# Edits to a minibinder against CheD

The target is the probable chemoreceptor glutamine deamidase CheD from Chloroflexota.

Target sequence: MRAEQENVVVGLGEIKITKDPQVVLTCLGLGSCIGLAAYDPVTRVAAMAHIVLPADKGTTGHSQSPAKYANTAIPALLQEMKAHGGTLGRIVVKLAGGARMSLAAGLDSIFKIGEQNVAATTEALKAAGIRVAASDTGGEQGRTMKLYTESGQVTVVTAGTKTNEL

Starting design: MEEEFTPEEKIMQAFNAVFHTGIAAVLYFYDNLGISDPEAREKAVEKEANLVKNFFVNEYGFDKKTVEEESKKGEKFFLD

Computed backbone of the complex, before any changes:
Amino acid sequence: MRAEQENVVVGLGEIKITKDPQVVLTCLGLGSCIGLAAYDPVTRVAAMAHIVLPADKGTTGHSQSPAKYANTAIPALLQEMKAHGGTLGRIVVKLAGGARMSLAAGLDSIFKIGEQNVAATTEALKAAGIRVAASDTGGEQGRTMKLYTESGQVTVVTAGTKTNEL
Amino acid sequence: MEEEFTPEEKIMQAFNAVFHTGIAAVLYFYDNLGISDPEAREKAVEKEANLVKNFFVNEYGFDKKTVEEESKKGEKFFLD
């Protein structure tokens, strides 16, 4: 028997957080971007970030988009989770995205922004003392990531393939 | 596992994956060259955005108005 579900889209550079078991947090169409799913299985606090660029180099000004950069997204997400009852030692993190998009012009083939995003996100999580429990990153295909608040289940759909559970 | 997207939603997801990656790459390239001029960065973003939009409209028949509306959100995000 399947529970009724409501998709809540996490847009570019956004962080969304919920405890509502009916909500499924969704990052749509991840190319080089990272979808970061975080879940506290005890309090059932679910959060998702749509991370876009590897690092904010400091004085670029504060963005209204808390997850625009990987290095600022992780602290912001963890602060929001703590504010909603999350505990650092219980938070389970899973990642998706970070692809190289061959149609995106030659510059992506040189800079490989997806790989840079994976590296920056991994480094920021390590600095925060958080282990990545599972990931589906890299490659050359777009992905859509879902986090089911009811269970903490994370699924990833790649272009033209079946849904995979992380 | 039964959460399926419509064909139109899948197509737009593919567009956004390519579109956002291309703009990110352009801006990252300008950062590495030390090009901070806001007007130059805006023009580079607009040029890349137009190439990707035109590709999807002309080669895959995407609805031009829909592509324009979606791309404006991305361009604004990246330039802010």
């Amino acid at each position: 028997m399947r529970a009724e579900q409501e998709n809540v889209v996490v847009g570019l550079g956004e962080i969304k957080i919920t405890k509502d078991p009916q909500v499924v947090l969704t990052c749509l169409g991840l190319g080089s971007c990272i979808g970061l799913a975080a879940y506290d299985p005890v309090t059932r606090v679910a959060a998702m970030a749509h991370i876009v660029l590897p690092a904010d180099k400091g004085t670029t000004g504060h963005s209204q988009s808390p997850a625009k950069y990987a290095n600022t997204a992780i602290p912001a997400l963890l602060q929001e989770m703590k504010a909603h009852g999350g505990t650092l030692g219980r938070i389970v993190v899973k990642l998706a995205g970070g692809a190289r998009m061959s149609l995106a012009a030659g510059l992506d083939s040189i800079f490989k922004i997806g790989e840079q995003n994976v590296a920056a996100t991994t480094e920021a999580l390590k600095a925060a003392g958080i282990r990545v429990a599972a990931s589906d990153t890299g490659g050359e295909q777009g992905r859509t990531m879902k986090l089911y608040t009811e269970s903490g289940q994370v699924t990833v759909v790649t272009a033209g393939t079946k849904t995979n559970e992380l | 596992m039964e959460e399926e997207f419509t064909p139109e939603e899948k197509i737009m997801q593919a567009f956004n994956a390519v579109f956002h990656t291309g703009i990110a790459a352009v801006l990252y390239f300008y950062d590495n060259l030390g090009i901070s001029d806001p007007e130059a960065r805006e023009k580079a973003v607009e040029k890349e955005a137009n190439l990707v939009k035109n590709f999807f409209v002309n080669e895959y028949g995407f609805d031009k108005k829909t592509v324009e509306e979606e791309s404006k959100k991305g361009e604004k995000f990246f330039l802010d």

All structures and binding outcomes described here are computed, not measured.

## Trial 1: E2Q, E3Q, A25I, F29Y

The binder's Glu2 and Glu3 make no steady contact. In its first helix, Ala25 rests against target Leu107 and Asp108, and Phe29 against target Leu107 and Phe111. The predicted affinity class is compromised. No reliable complex emerges, though larger side chains may crowd this helical target patch.

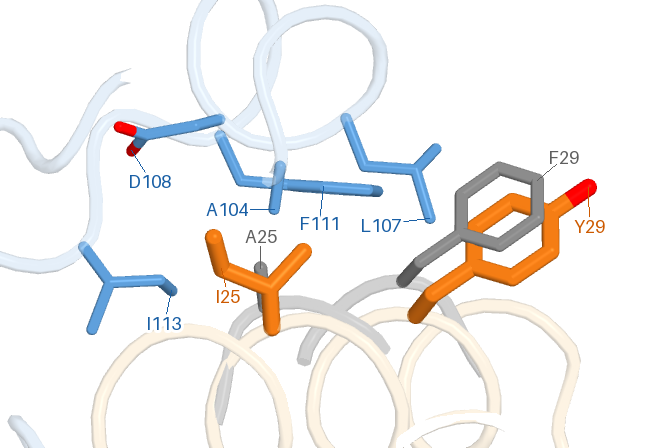
A25I and F29Y near target Leu107, Asp108 and Phe111, with old side chains gray, new ones orange and target residues blue. Dashes in these pictures mark polar contacts in a single prediction; only those that persist from model to model count as bonds in the text.

## Trial 2: M1S, N16Y, G22A, V57I

Binder Asn16 grazes target Gly29, while Met1, Gly22 and Val57 lack steady contacts. These edits raise predicted affinity, and the variant becomes the incumbent. Tyr16 lies against target Leu28 and Gly29, Ala22 meets target Ala104, and binder Ala17 gains a backbone hydrogen bond to Gly29. Added nonpolar contact plausibly helps, although no edit is isolated.

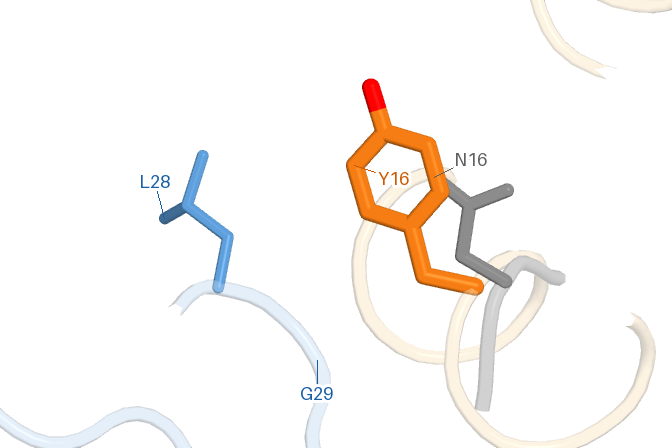
N16Y beside target Leu28 and Gly29.

## Trial 3: E4D, G74Q

Binder Glu4 forms a salt bridge with target Lys146 and a hydrogen bond with Thr163; binder Gly74 skims target Leu12. After these edits, the binder is predicted to bind more loosely. Asp4 hydrogen-bonds to target Tyr148 instead, perhaps too short for the former partners, while Gln74 still only skims Leu12.

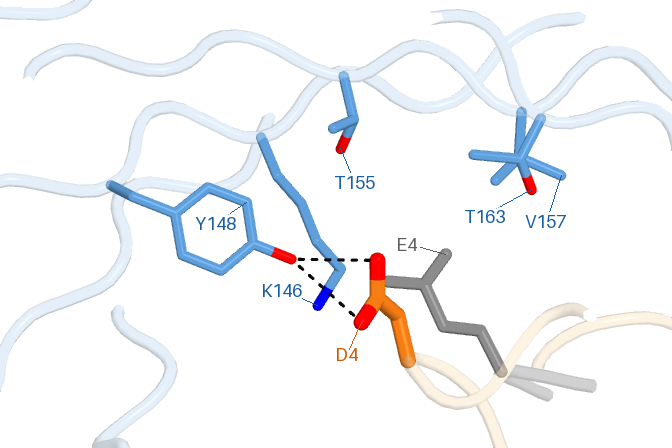
E4D with target Lys146, Tyr148 and Thr163.

## Trial 4: A17L, V18F, F78I

Besides its backbone bond, binder Ala17 touches target Met101. Binder Val18 contacts target Leu103 and Ala104, and binder Phe78 contacts target Val52. Compared with the incumbent, the variant shows a large predicted loss of affinity and has no dependable pose. Extra bulk at binder positions 17 and 18 may hold the helix off the target loops.

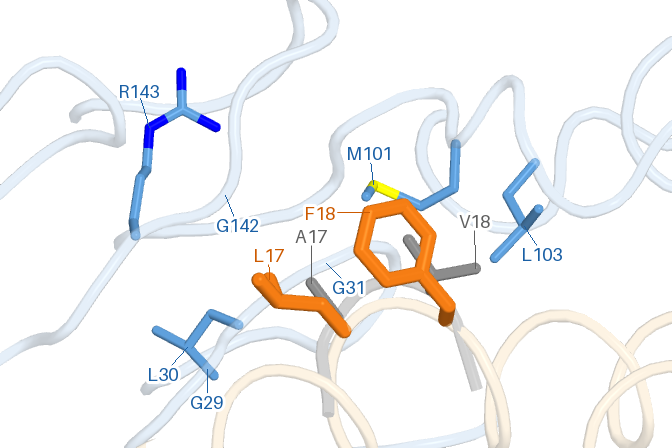
A17L and V18F near target Gly29, Met101 and Leu103.

## Trial 5: A17L, F29V, D80Y

Binder Ala17 adjoins target Gly29 and Met101, binder Phe29 covers target Leu107 and Phe111, and the binder's terminal Asp80 brushes target Lys68. The computed verdict is a severely impaired binder, without a credible placement. The recurrence of Leu17 suggests crowding, but valine also offers less nonpolar surface than Phe29.

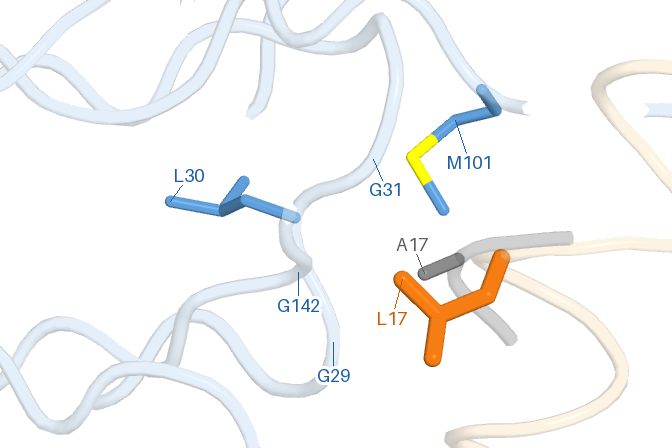
A17L near target Gly29, Gly31 and Met101.

## Trial 6: S1Q, A24W, A25Y

Binder Ser1 has no steady partner, Ala24 lightly touches target Leu53 and Ile113, and Ala25 faces target Leu107 and Asp108. The change is predicted to be strongly destabilizing for binding. The complex is too uncertain to interpret, but adjacent aromatic rings may not fit where alanines sit.

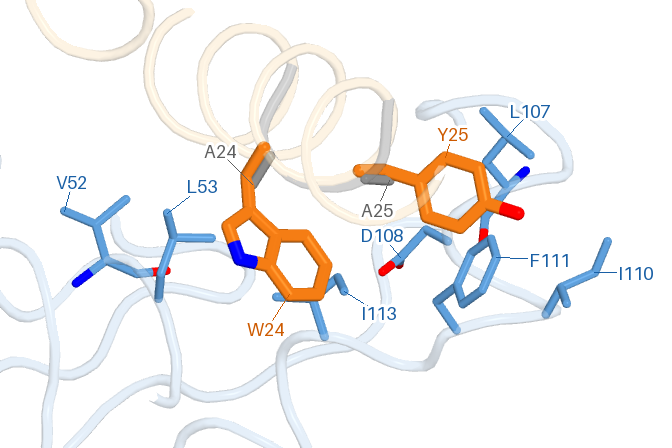
A24W and A25Y overlaid on the incumbent's pose, near target Leu53, Leu107 and Ile113.

## Trial 7: E2Q, F5E, Y28Q, F29S

Binder Glu2 grazes target Lys162, and binder Phe5 lies against target Leu28, Thr144 and Val157. Binder Tyr28 contacts target Pro54, Phe111, Ile113 and Gln116, hydrogen-bonding to the last, while binder Phe29 covers target Leu107 and Phe111. Predicted affinity is heavily compromised, and no trustworthy pose results. Replacing aromatic rings with polar groups probably sacrifices hydrophobic burial at both ends of the first helix.

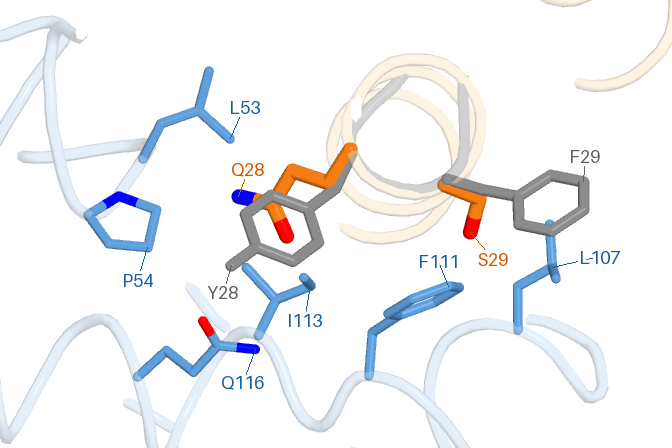
Y28Q and F29S overlaid on the incumbent's pose, near target Leu107, Phe111 and Ile113.

## Trial 8: E4S, A25Y

Binder Glu4 engages target Lys146 and Thr163, and binder Ala25 meets target Leu107 and Asp108. Together the edits sharply lower predicted affinity. Ser4 has no steady partner. Tyr25 adds target Ile113 and a hydrogen bond to Asp108, but binder Thr21 and Ala22 lose target Ala104, and Thr21 also loses Asp108. The ring may wedge the helix outward, compounding the lost salt bridge.

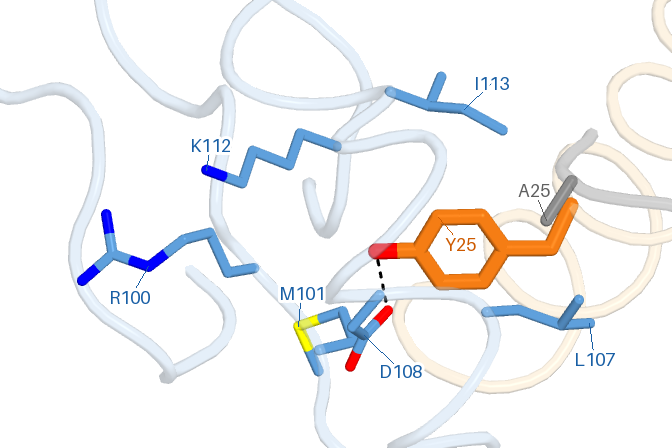
A25Y with target Leu107, Asp108 and Ile113.

## Trial 9: E2A, Q13S, F77L

Binder Glu2 skims target Lys162; binder Gln13 contacts target Leu28 and Gly29 and hydrogen-bonds to Thr144. In the binder's third helix, Phe77 nestles among target Leu12, Gly13, Val52 and Lys68, its backbone bonding to Lys68. The edited binder is expected to bind much more loosely. Ala2 has no steady contact, Ser13 keeps only the hydrogen bond, and Leu77 only target Leu12. The smaller residues apparently underfill their sites.

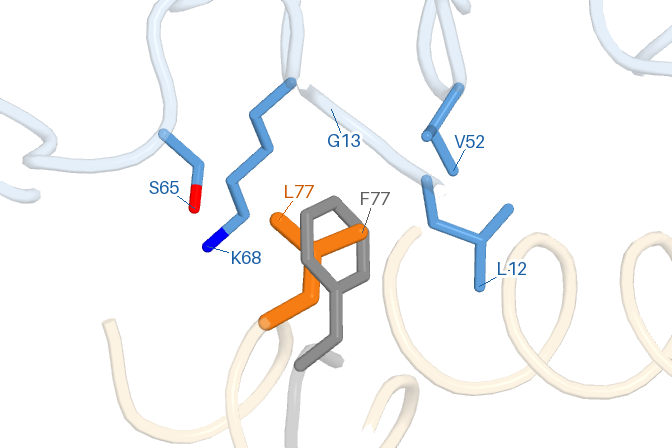
F77L among target Leu12, Gly13, Val52 and Lys68.

## Trial 10: S1A, T21I, V26A

Binder Ser1 lacks a partner, and Val26 touches target Leu107. Binder Thr21 hydrogen-bonds to the side chain and backbone of target Ser32 and contacts Met101, Ala104 and Asp108. Against the incumbent, the variant shows a steep loss of modelled affinity, with no reliable pose. Isoleucine lacks threonine's hydroxyl, a plausible cause, though Ala26 also removes nonpolar surface.

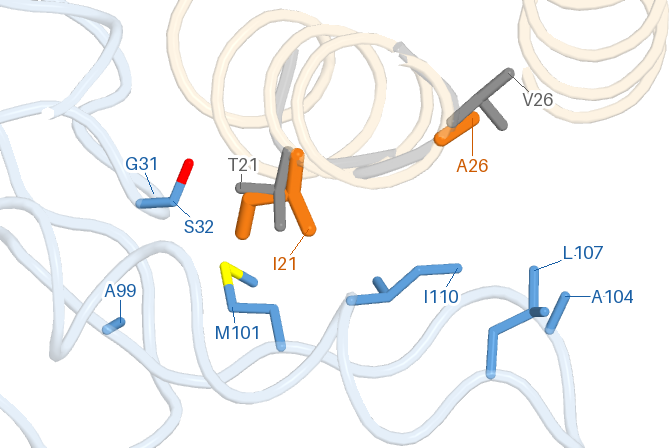
T21I and V26A near target Ser32, Met101 and Leu107.

## Trial 11: Y28F, F62L

Binder Tyr28 sits among target Pro54, Phe111 and Ile113 and hydrogen-bonds to Gln116; binder Phe62 has no steady contact. The predicted verdict is an improved binder, which becomes the incumbent. Phe28 gives up Gln116, keeps the other neighbors and adds target Leu53. This largely nonpolar site may suit a plain ring, although Leu62 could contribute indirectly.

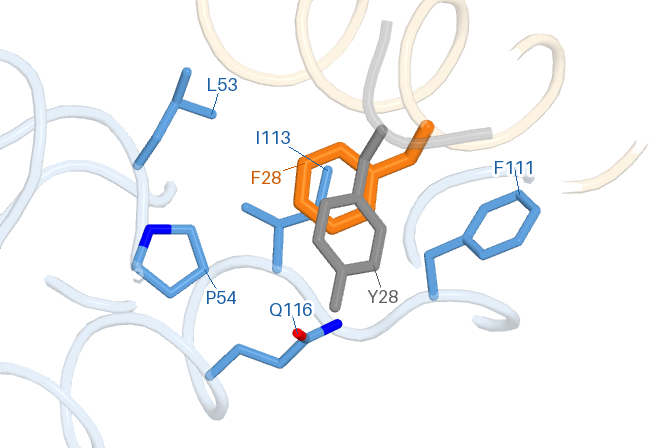
Y28F with target Leu53, Pro54, Phe111, Ile113 and Gln116.

## Trial 12: M12L, N54S

Neither Met12 nor Asn54 of the binder steadily touches the target. The change is predicted to be roughly neutral for binding, so the incumbent stays. Both replacements also lack contacts, which probably explains the tolerance.

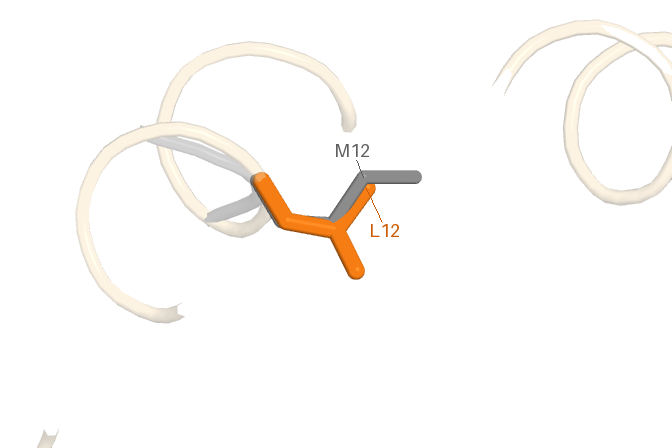
M12L, with no target residue close enough to draw.

## Trial 13: E4Y, A17S, V18G, F77L

Binder Glu4 engages target Lys146 and Thr163, Ala17 target Gly29 and Met101, Val18 target Leu103, and Phe77 the target pocket around Leu12 and Lys68. The computed affinity class is badly compromised. The pose shifts: Tyr4 touches target Thr161 instead, Ser17 loses the backbone bond, Gly18 leaves Leu103, and Leu77 retains only target Leu12 and Val52. Several anchors seem to weaken together, and glycine may also loosen the helix.

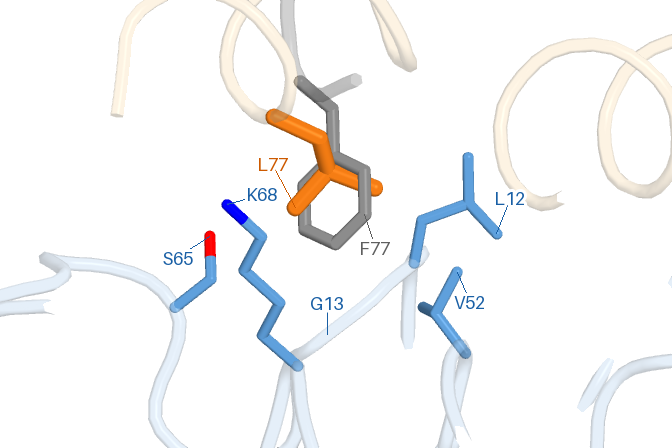
F77L near target Leu12, Val52 and Lys68.

## Trial 14: E4R, Y16L, A25Q, F78R

Binder Glu4 pairs with target Lys146, Tyr16 lies on target Leu28 and Gly29, Ala25 faces target Leu107 and Asp108, and Phe78 touches target Val52. These edits greatly lower predicted affinity, leaving the pose unresolved. Charge repulsion from Lys146, crowding at binder position 25 and lost aromatic contacts are all possible causes.

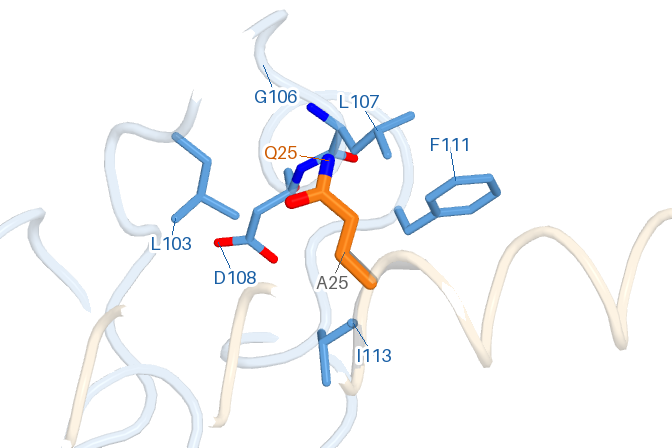
A25Q overlaid on the incumbent's pose, near target Leu107 and Asp108.

## Trial 15: E4S, Q13E, A17N, H20V

Binder Glu4 engages target Lys146 and Thr163, Gln13 target Leu28 and Thr144, Ala17 target Gly29 and Met101, and His20 target Leu12. Afterward, the binder is predicted to bind far more loosely. No convincing complex forms; burying a charge at binder position 13 or enlarging position 17 could be costly.

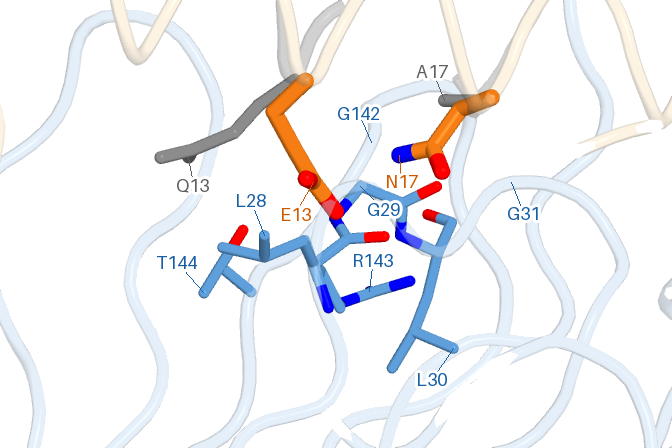
A17N and Q13E overlaid on the incumbent's pose, near target Leu28, Gly29 and Thr144.

## Trial 16: Q13M, A17T, N32S, F78S

Binder Gln13 hydrogen-bonds to target Thr144, and Ala17 to target Gly29. Binder Asn32 contacts target Phe111, and Phe78 target Val52. Relative to the incumbent, the variant shows a predicted loss of affinity. Met13 and Thr17 forfeit those bonds, Ser32 only brushes Phe111, Ser78 disengages, and binder Glu4 loses its salt bridge. New hydrogen bonds from binder His20 to the target backbone at Leu28 and Gly29 apparently fail to compensate.

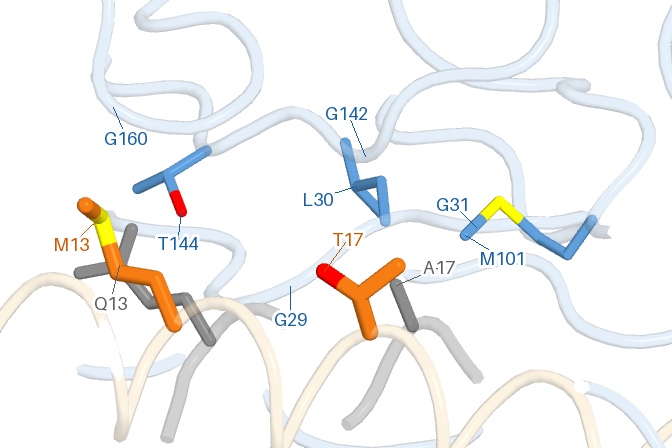
A17T and Q13M near target Gly29, Met101 and Thr144.

## Trial 17: K10L, N32K, S71G

Binder Lys10 and Ser71 have no steady contacts, while Asn32 rests against target Phe111. The computed verdict is an improved binder, and it replaces the incumbent. Leu10 only grazes target Val157, Lys32 only grazes Phe111, and Gly71 has no partner. Binder Phe28 loses target Leu53 and Pro54, and binder Glu4 its bond to target Thr163. The contacts do not explain the gain.

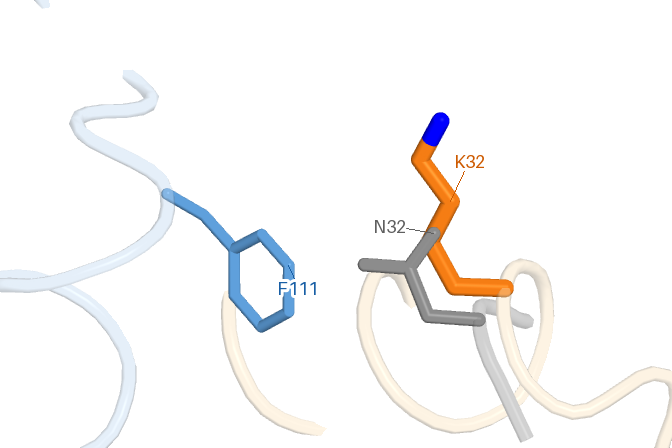
N32K beside target Phe111.

## The resulting design and the target's preferences

The best design carries M1S, K10L, N16Y, G22A, Y28F, N32K, V57I, F62L and S71G. Its modelled interface is confident, and it is predicted to bind far better than the start.

Final sequence: SEEEFTPEELIMQAFYAVFHTAIAAVLFFYDKLGISDPEAREKAVEKEANLVKNFFINEYGLDKKTVEEEGKKGEKFFLD

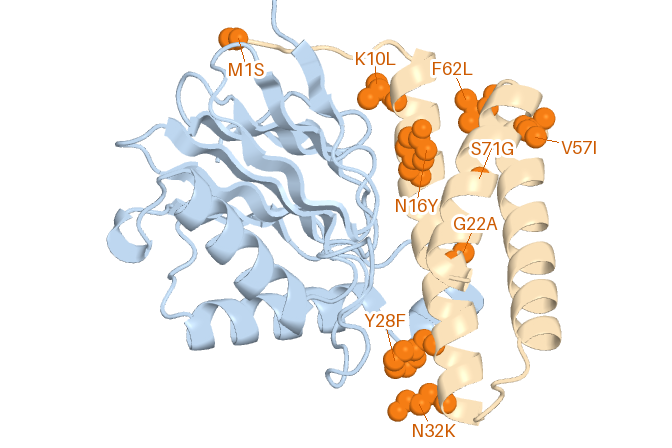
The final complex, with the target pale blue, the binder pale orange and changed side chains as orange spheres.

Because edits come in groups, individual preferences remain inferences. The predictions favor a closely seated first helix, with alanine at binder position 17, bonded through the backbone to target Gly29, and at position 25, against target Leu107 and Asp108. They favor neutral hydrogen-bonding side chains at binder Gln13 and Thr21, facing target Thr144 and Ser32 respectively, and nonpolar Val18 against target Leu103.

Aromatic binder residues surround this core: Phe5 and Tyr16 at target Leu28, Phe28 and Phe29 at target Phe111, and Phe77 and Phe78 around target Val52, with Phe77 reaching Leu12 and Lys68. Every variant replacing binder Glu4 fares worse, although its salt bridge is not a steady feature of the final model.

The predictions disfavor enlarging binder Ala17 or Ala25, removing the Thr21 hydroxyl, and exchanging the aromatic anchors for smaller or polar side chains.